The target was an EFR1 family ferrodoxin from Eubacteriales, or possibly one domain of it: MLFYFTGTGNSLFVARQIEEHPISIPQVIHQENLEFSAERIGVAAPIYGHEVPPMVKEFLKRGTFHTDYFYMVLTYGNRHGGAAELAKQLCDECGIAVRYINVIQMVDNWLPGFVKRYARPRRFD

The starting binder was a nanobody (VHH): QVQLQESGGGLVQAGSSLRLACAATGSTISNRAVGWYRQAPGKQRGMVAIILTNGNPNYADSVKGRFTISRDNAKNTVYLQMNSLKPEDTATYYCHASDLRRRIVINGDNGYWGQGTQVTVSS

Residues are numbered sequentially along each chain, without an antibody numbering scheme. All structures and binding effects described here were computed, not measured at the bench.

The site centred on two target strands, around S37 and H66, with neighbouring loops and helices. The binder's CDR2 lay against target E35 to S37, while framework residues M47 and D61 reached target E39. In CDR3, binder R103, V105 and N107 formed backbone hydrogen bonds with target F65 and T67, much as adjacent strands do in a sheet.

## Trial 1: R103N+N107Y

This pair of CDR3 substitutions was predicted to be very harmful. Binder R103 had hydrogen-bonded to the backbone of target L60, K61 and C94, and N107 had paired with the backbone of T67. The variant could not be placed reliably. Asparagine may be too short to stand in for arginine, but this trial alone could not separate the two changes.

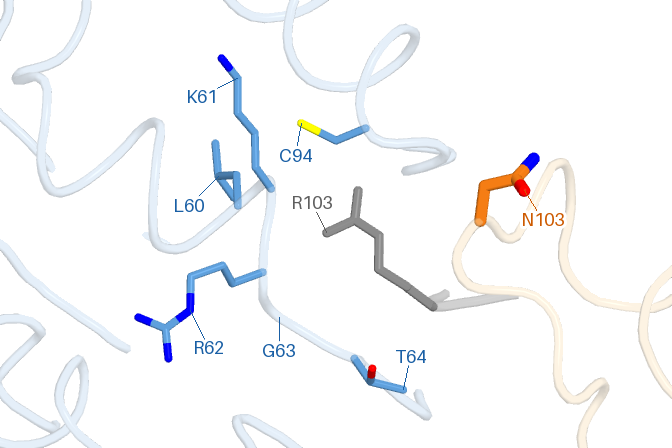
R103N near target L60, K61 and C94, with the variant overlaid on the earlier pose, the old side chain gray, the new one orange and target residues blue. Each close-up shows one of several predicted models, with close polar atoms joined by dashes; only those that persist from model to model count as bonds in the text.

## Trial 2: S98H+N107R

These CDR3 substitutions were predicted to be neutral together. Binder H98 rested against target H66, which serine had only grazed. R107 lay against target D68, but lacked the backbone bond to T67 and approached the positively charged R99. Binder I106 also left target A97. Gains and losses may have cancelled, and the starting design remained the current lead.

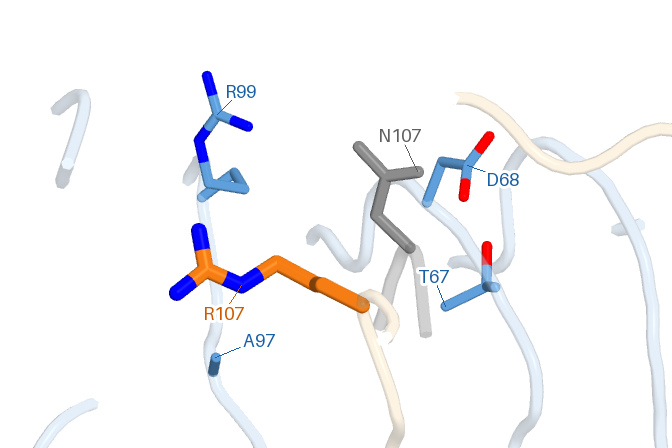
N107R beside target T67, D68, A97 and R99.

## Trial 3: N107Y

Alone, N107Y was predicted to be harmless, though no improvement. The tyrosine kept the backbone pairing with target T67 and added hydrogen bonds to S37 and the backbone of A38 and H66. However, binder M47 lost its contacts with target A38 and D68, and A60 left E39, perhaps offsetting the gain. The substitution was not kept, but its neutrality pointed to R103N as the likely problem in trial 1.

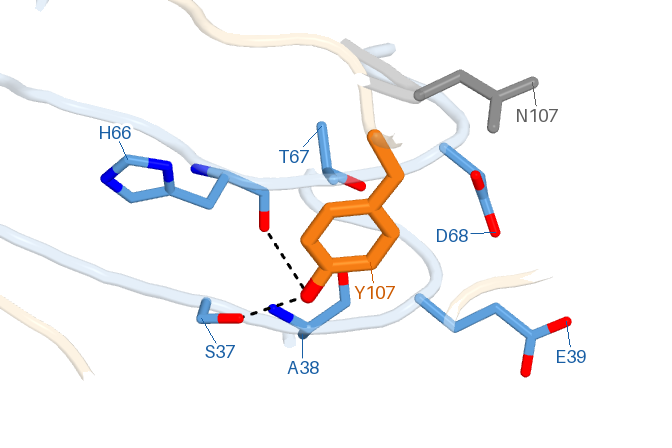
N107Y among target S37, A38, H66, T67 and D68.

## Trial 4: R103H+I104V

The double substitution underperformed the current lead in silico. Histidine lacks arginine's reach, and valine trimmed a CDR3 side chain that had nestled against target F65, G95 and I96. No dependable pose emerged, and either change could have been responsible.

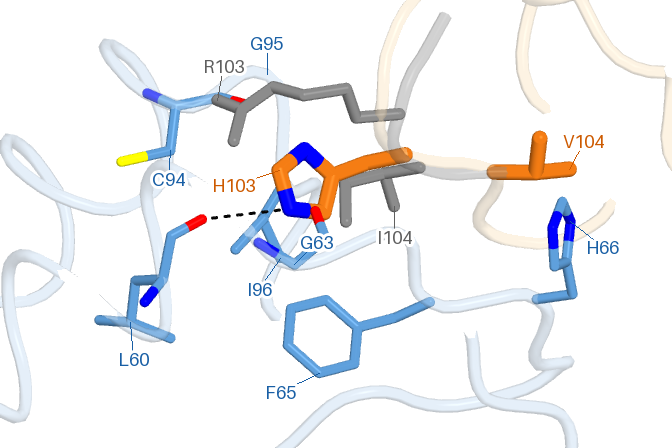
R103H+I104V near target L60, F65, C94, G95 and I96.

## Trial 5: I106S

By the model, I106S made the nanobody less likely to bind. This CDR3 isoleucine had touched target A97, whereas the serine variant had no well-defined placement. A small polar residue offers less hydrophobic surface and may hold an extended backbone less firmly.

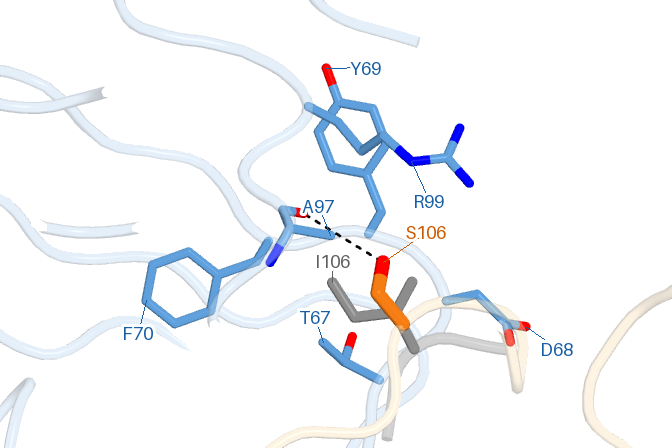
I106S near target T67, D68, F70 and A97.

## Trial 6: S98P

S98P was predicted to weaken binding. Binder S98 made only marginal contact with target H66, so there was little direct interaction to lose. The variant's pose was uncertain, but proline restricts the backbone and removes an amide hydrogen, which may have disturbed the base of CDR3.

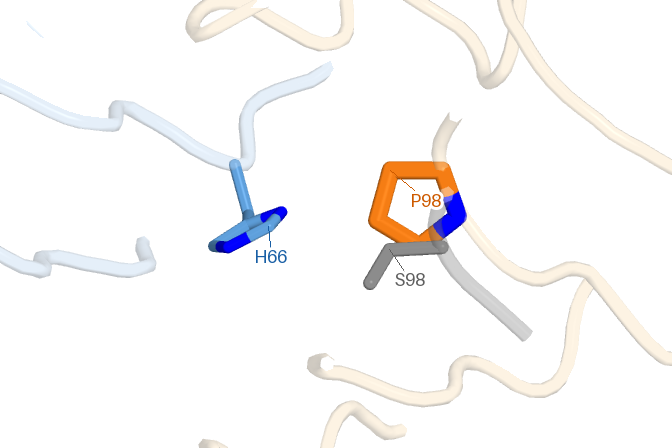
S98P beside target H66.

## Trial 7: R103L

R103L was predicted to be strongly deleterious, and the model found no convincing complex. Leucine could mimic part of arginine's hydrocarbon stem, which had lain against target K61 and T64. Its side chain cannot donate hydrogen bonds to the backbone of L60, K61 or C94, however, suggesting that nonpolar contact was not enough.

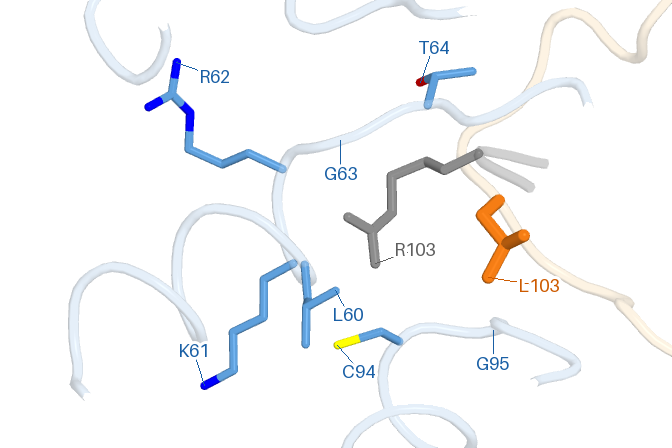
R103L overlaid on the earlier pose, near target L60, K61, T64 and C94.

## Trial 8: R103Q

Glutamine at the same position also underperformed badly in silico, again without a trustworthy pose. It can donate hydrogen bonds, but is shorter than arginine and uncharged. Backbone carbonyls at helix ends often welcome a positive group, which may explain why polarity alone did not suffice near target L60, K61 and C94.

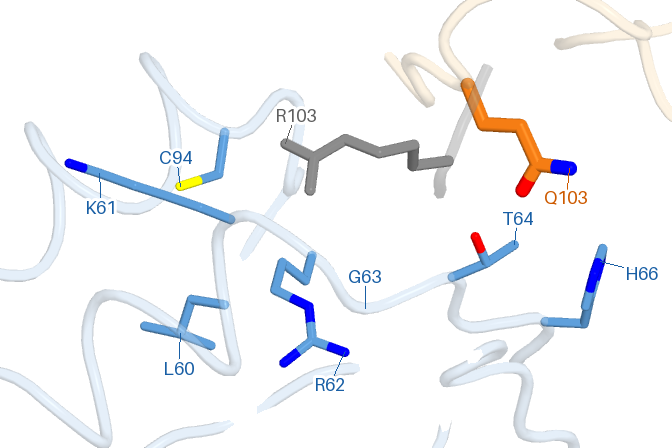
R103Q overlaid on the earlier pose, near target L60, K61 and C94.

## Trial 9: T53S+N107R

This combination was predicted to strengthen binding greatly and became the current lead. In CDR2, T53 had hydrogen-bonded to target E35, while the smaller S53 only brushed it. In CDR3, R107 retained the backbone pairing with target T67, unlike in trial 2, and lay against D68 with a new hydrogen bond to its backbone. It still sat near the like-charged R99.

Elsewhere, binder I50, A60 and I106 lost contact with target H66, E39 and A97, respectively. Better anchoring of CDR3 might have contributed, but the contacts did not fully explain so large a gain. Neither substitution was tested alone, so the credit belonged to the pair.

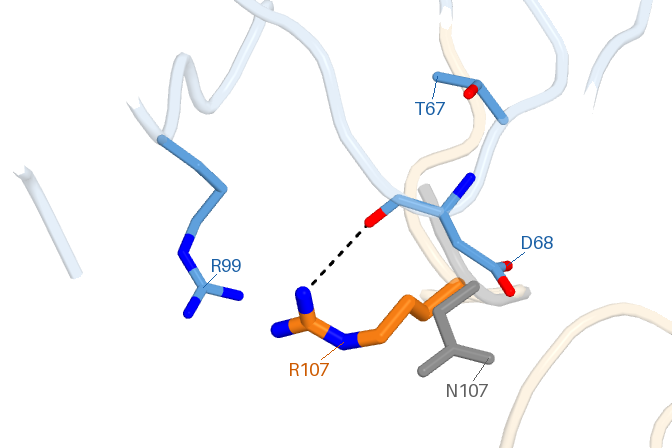
N107R beside target T67, D68 and R99.

## Trial 10: L52N+R103F

Against the current lead, this pair was predicted to weaken binding severely. Binder L52 in CDR2 had leaned on target E35, and R103 now hydrogen-bonded to the backbone of K61, G63 and C94. The variant's position could not be established. Phenylalanine's inability to supply those bonds was a plausible cause, leaving the effect of L52N unknown.

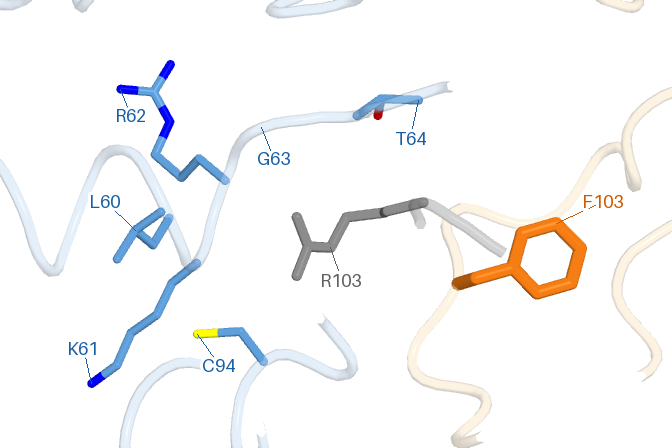
R103F overlaid on the earlier pose, near target K61, G63, T64 and C94.

## Trial 11: R103K

With R103K, the nanobody was far less likely to bind, by the model. Lysine kept the positive charge, the hydrogen bond to the backbone of target K61 and the main-chain pairing with F65, but lost the bonds to G63 and C94. Binder M47 also came away from target A38, E39 and D68, and new CDR2 contacts with H66 and N33 did not compensate. Arginine's broad, flat guanidinium group probably bridged the backbone carbonyls in a way that lysine's single amine could not.

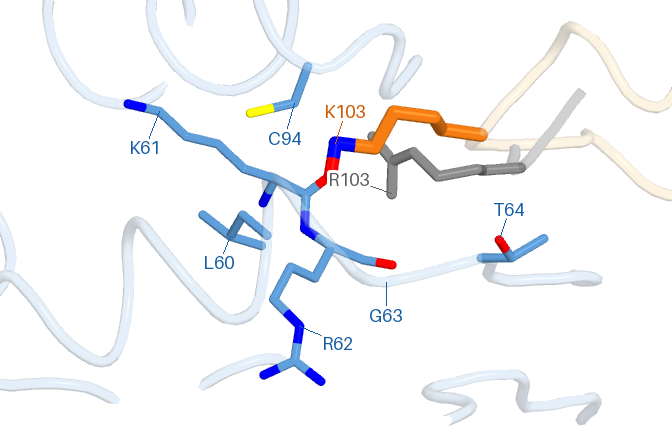
R103K near target K61, G63, T64 and C94.

## Trial 12: L52F+R103F

The two phenylalanines were predicted to be highly deleterious. The nanobody adopted a different pose: binder F52 moved from target E35 to H50, G82 and L86, while F103 met target I104 and F114. Loss of the arginine may have released the original arrangement, though L52F could also have contributed. The new hydrophobic contacts belonged to a much poorer predicted complex.

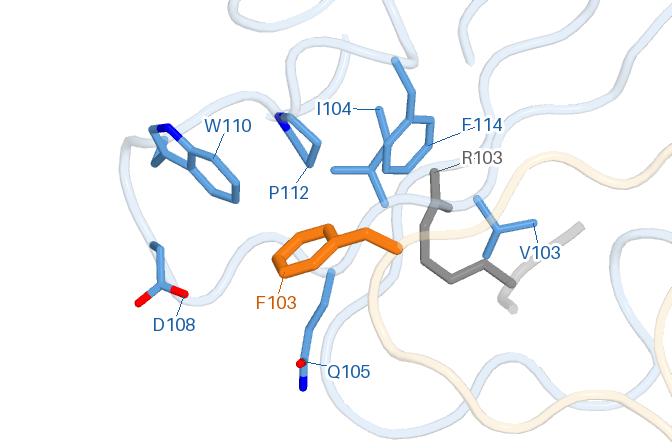
R103F near target I104 and F114, with the old binder overlaid on the new pose.

## Trial 13: N58L

N58L underperformed by a wide margin in silico and yielded no reliable pose. This CDR2 asparagine had sat against target S37 and A38, hydrogen-bonding to the backbone of S37. Leucine is similar in size but has a nonpolar side chain, so the lost hydrogen bond was the likeliest explanation.

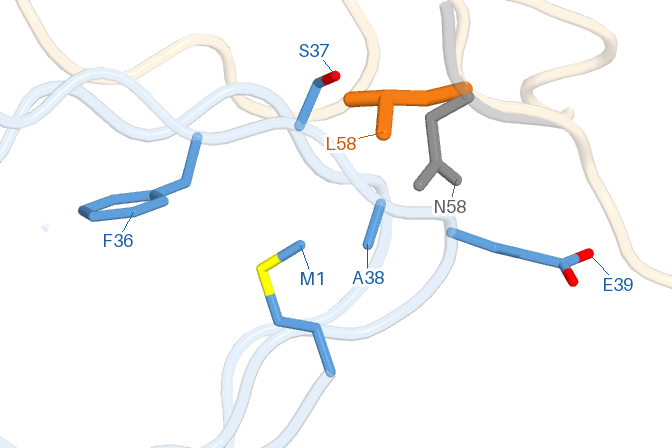
N58L overlaid on the earlier pose, near target S37 and A38.

## Trial 14: I106L

I106L was predicted to be harmful. In the current lead, binder I106 only skimmed target T67, D68, F70 and A97. Leucine made closer contact with T67 and D68, so lost packing did not explain the result. Isoleucine branches at its beta carbon and favors extended backbones, a property missing from both leucine and the serine tried earlier.

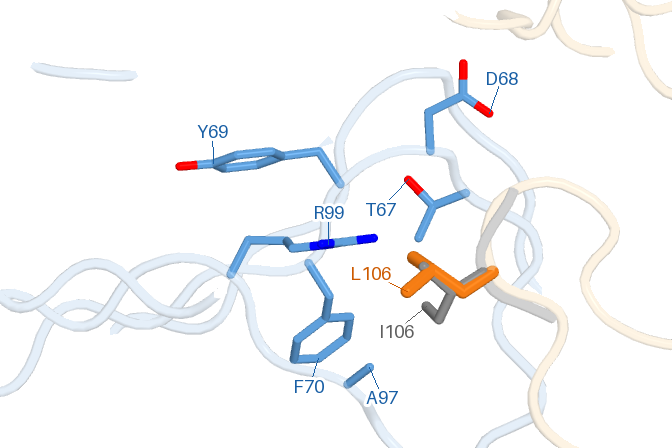
I106L near target T67, D68, F70 and A97.

## Trial 15: L52I

L52I was predicted to be beneficial and was carried forward. Both leucine and isoleucine rested against target E35, so the contacts at this position offered no explanation. Beta branching may have steadied this part of CDR2.

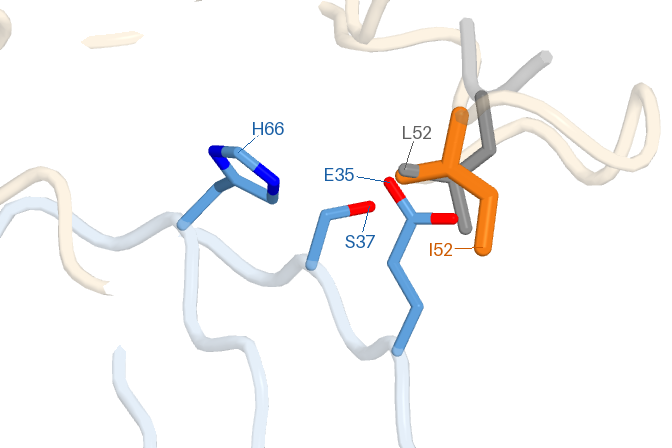
L52I beside target E35, S37 and H66.

## The final design

The best design overall carried L52I+T53S+N107R: QVQLQESGGGLVQAGSSLRLACAATGSTISNRAVGWYRQAPGKQRGMVAIIISNGNPNYADSVKGRFTISRDNAKNTVYLQMNSLKPEDTATYYCHASDLRRRIVIRGDNGYWGQGTQVTVSS

It far outperformed the starting nanobody in silico, although its predicted interface was only moderately certain. In this model, binder S53 hydrogen-bonded to target E35, and binder D61 formed a salt bridge with target R40.

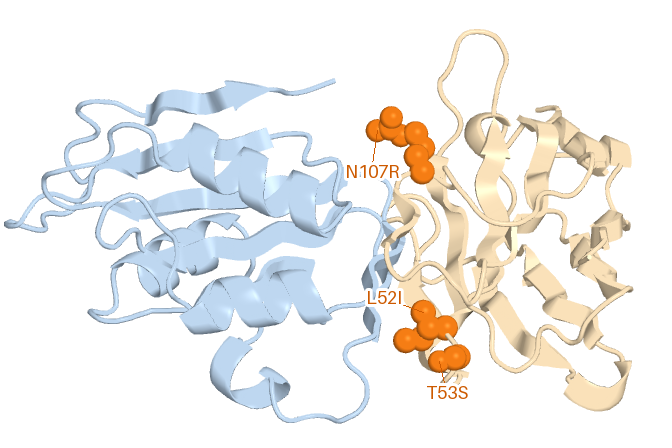
The final complex, with the target pale blue, the binder pale orange and side chains that differ from the start as orange spheres.

## What this target wants from a binder

The predictions favored a CDR3 paired along the backbone of target F65 and T67, with arginine at binder position 103 reaching the backbone around K61, G63 and C94. Every variant lacking that arginine fared worse, even with lysine. Binder N58 appeared similarly important as a hydrogen-bonding partner for target S37. Binder I104 and V105 supplied hydrophobic contact around target F65 and H66, though neither was tested alone.

The models also preferred isoleucine at binder positions 52 and 106, and S53 together with R107. Position 107 was comparatively tolerant, accepting tyrosine as well. The predictions argued against replacing R103, making position 58 nonpolar, or putting proline at 98 or serine or leucine at 106. They favored preserving the hydrogen bonds to the target's backbone over simply adding contacts.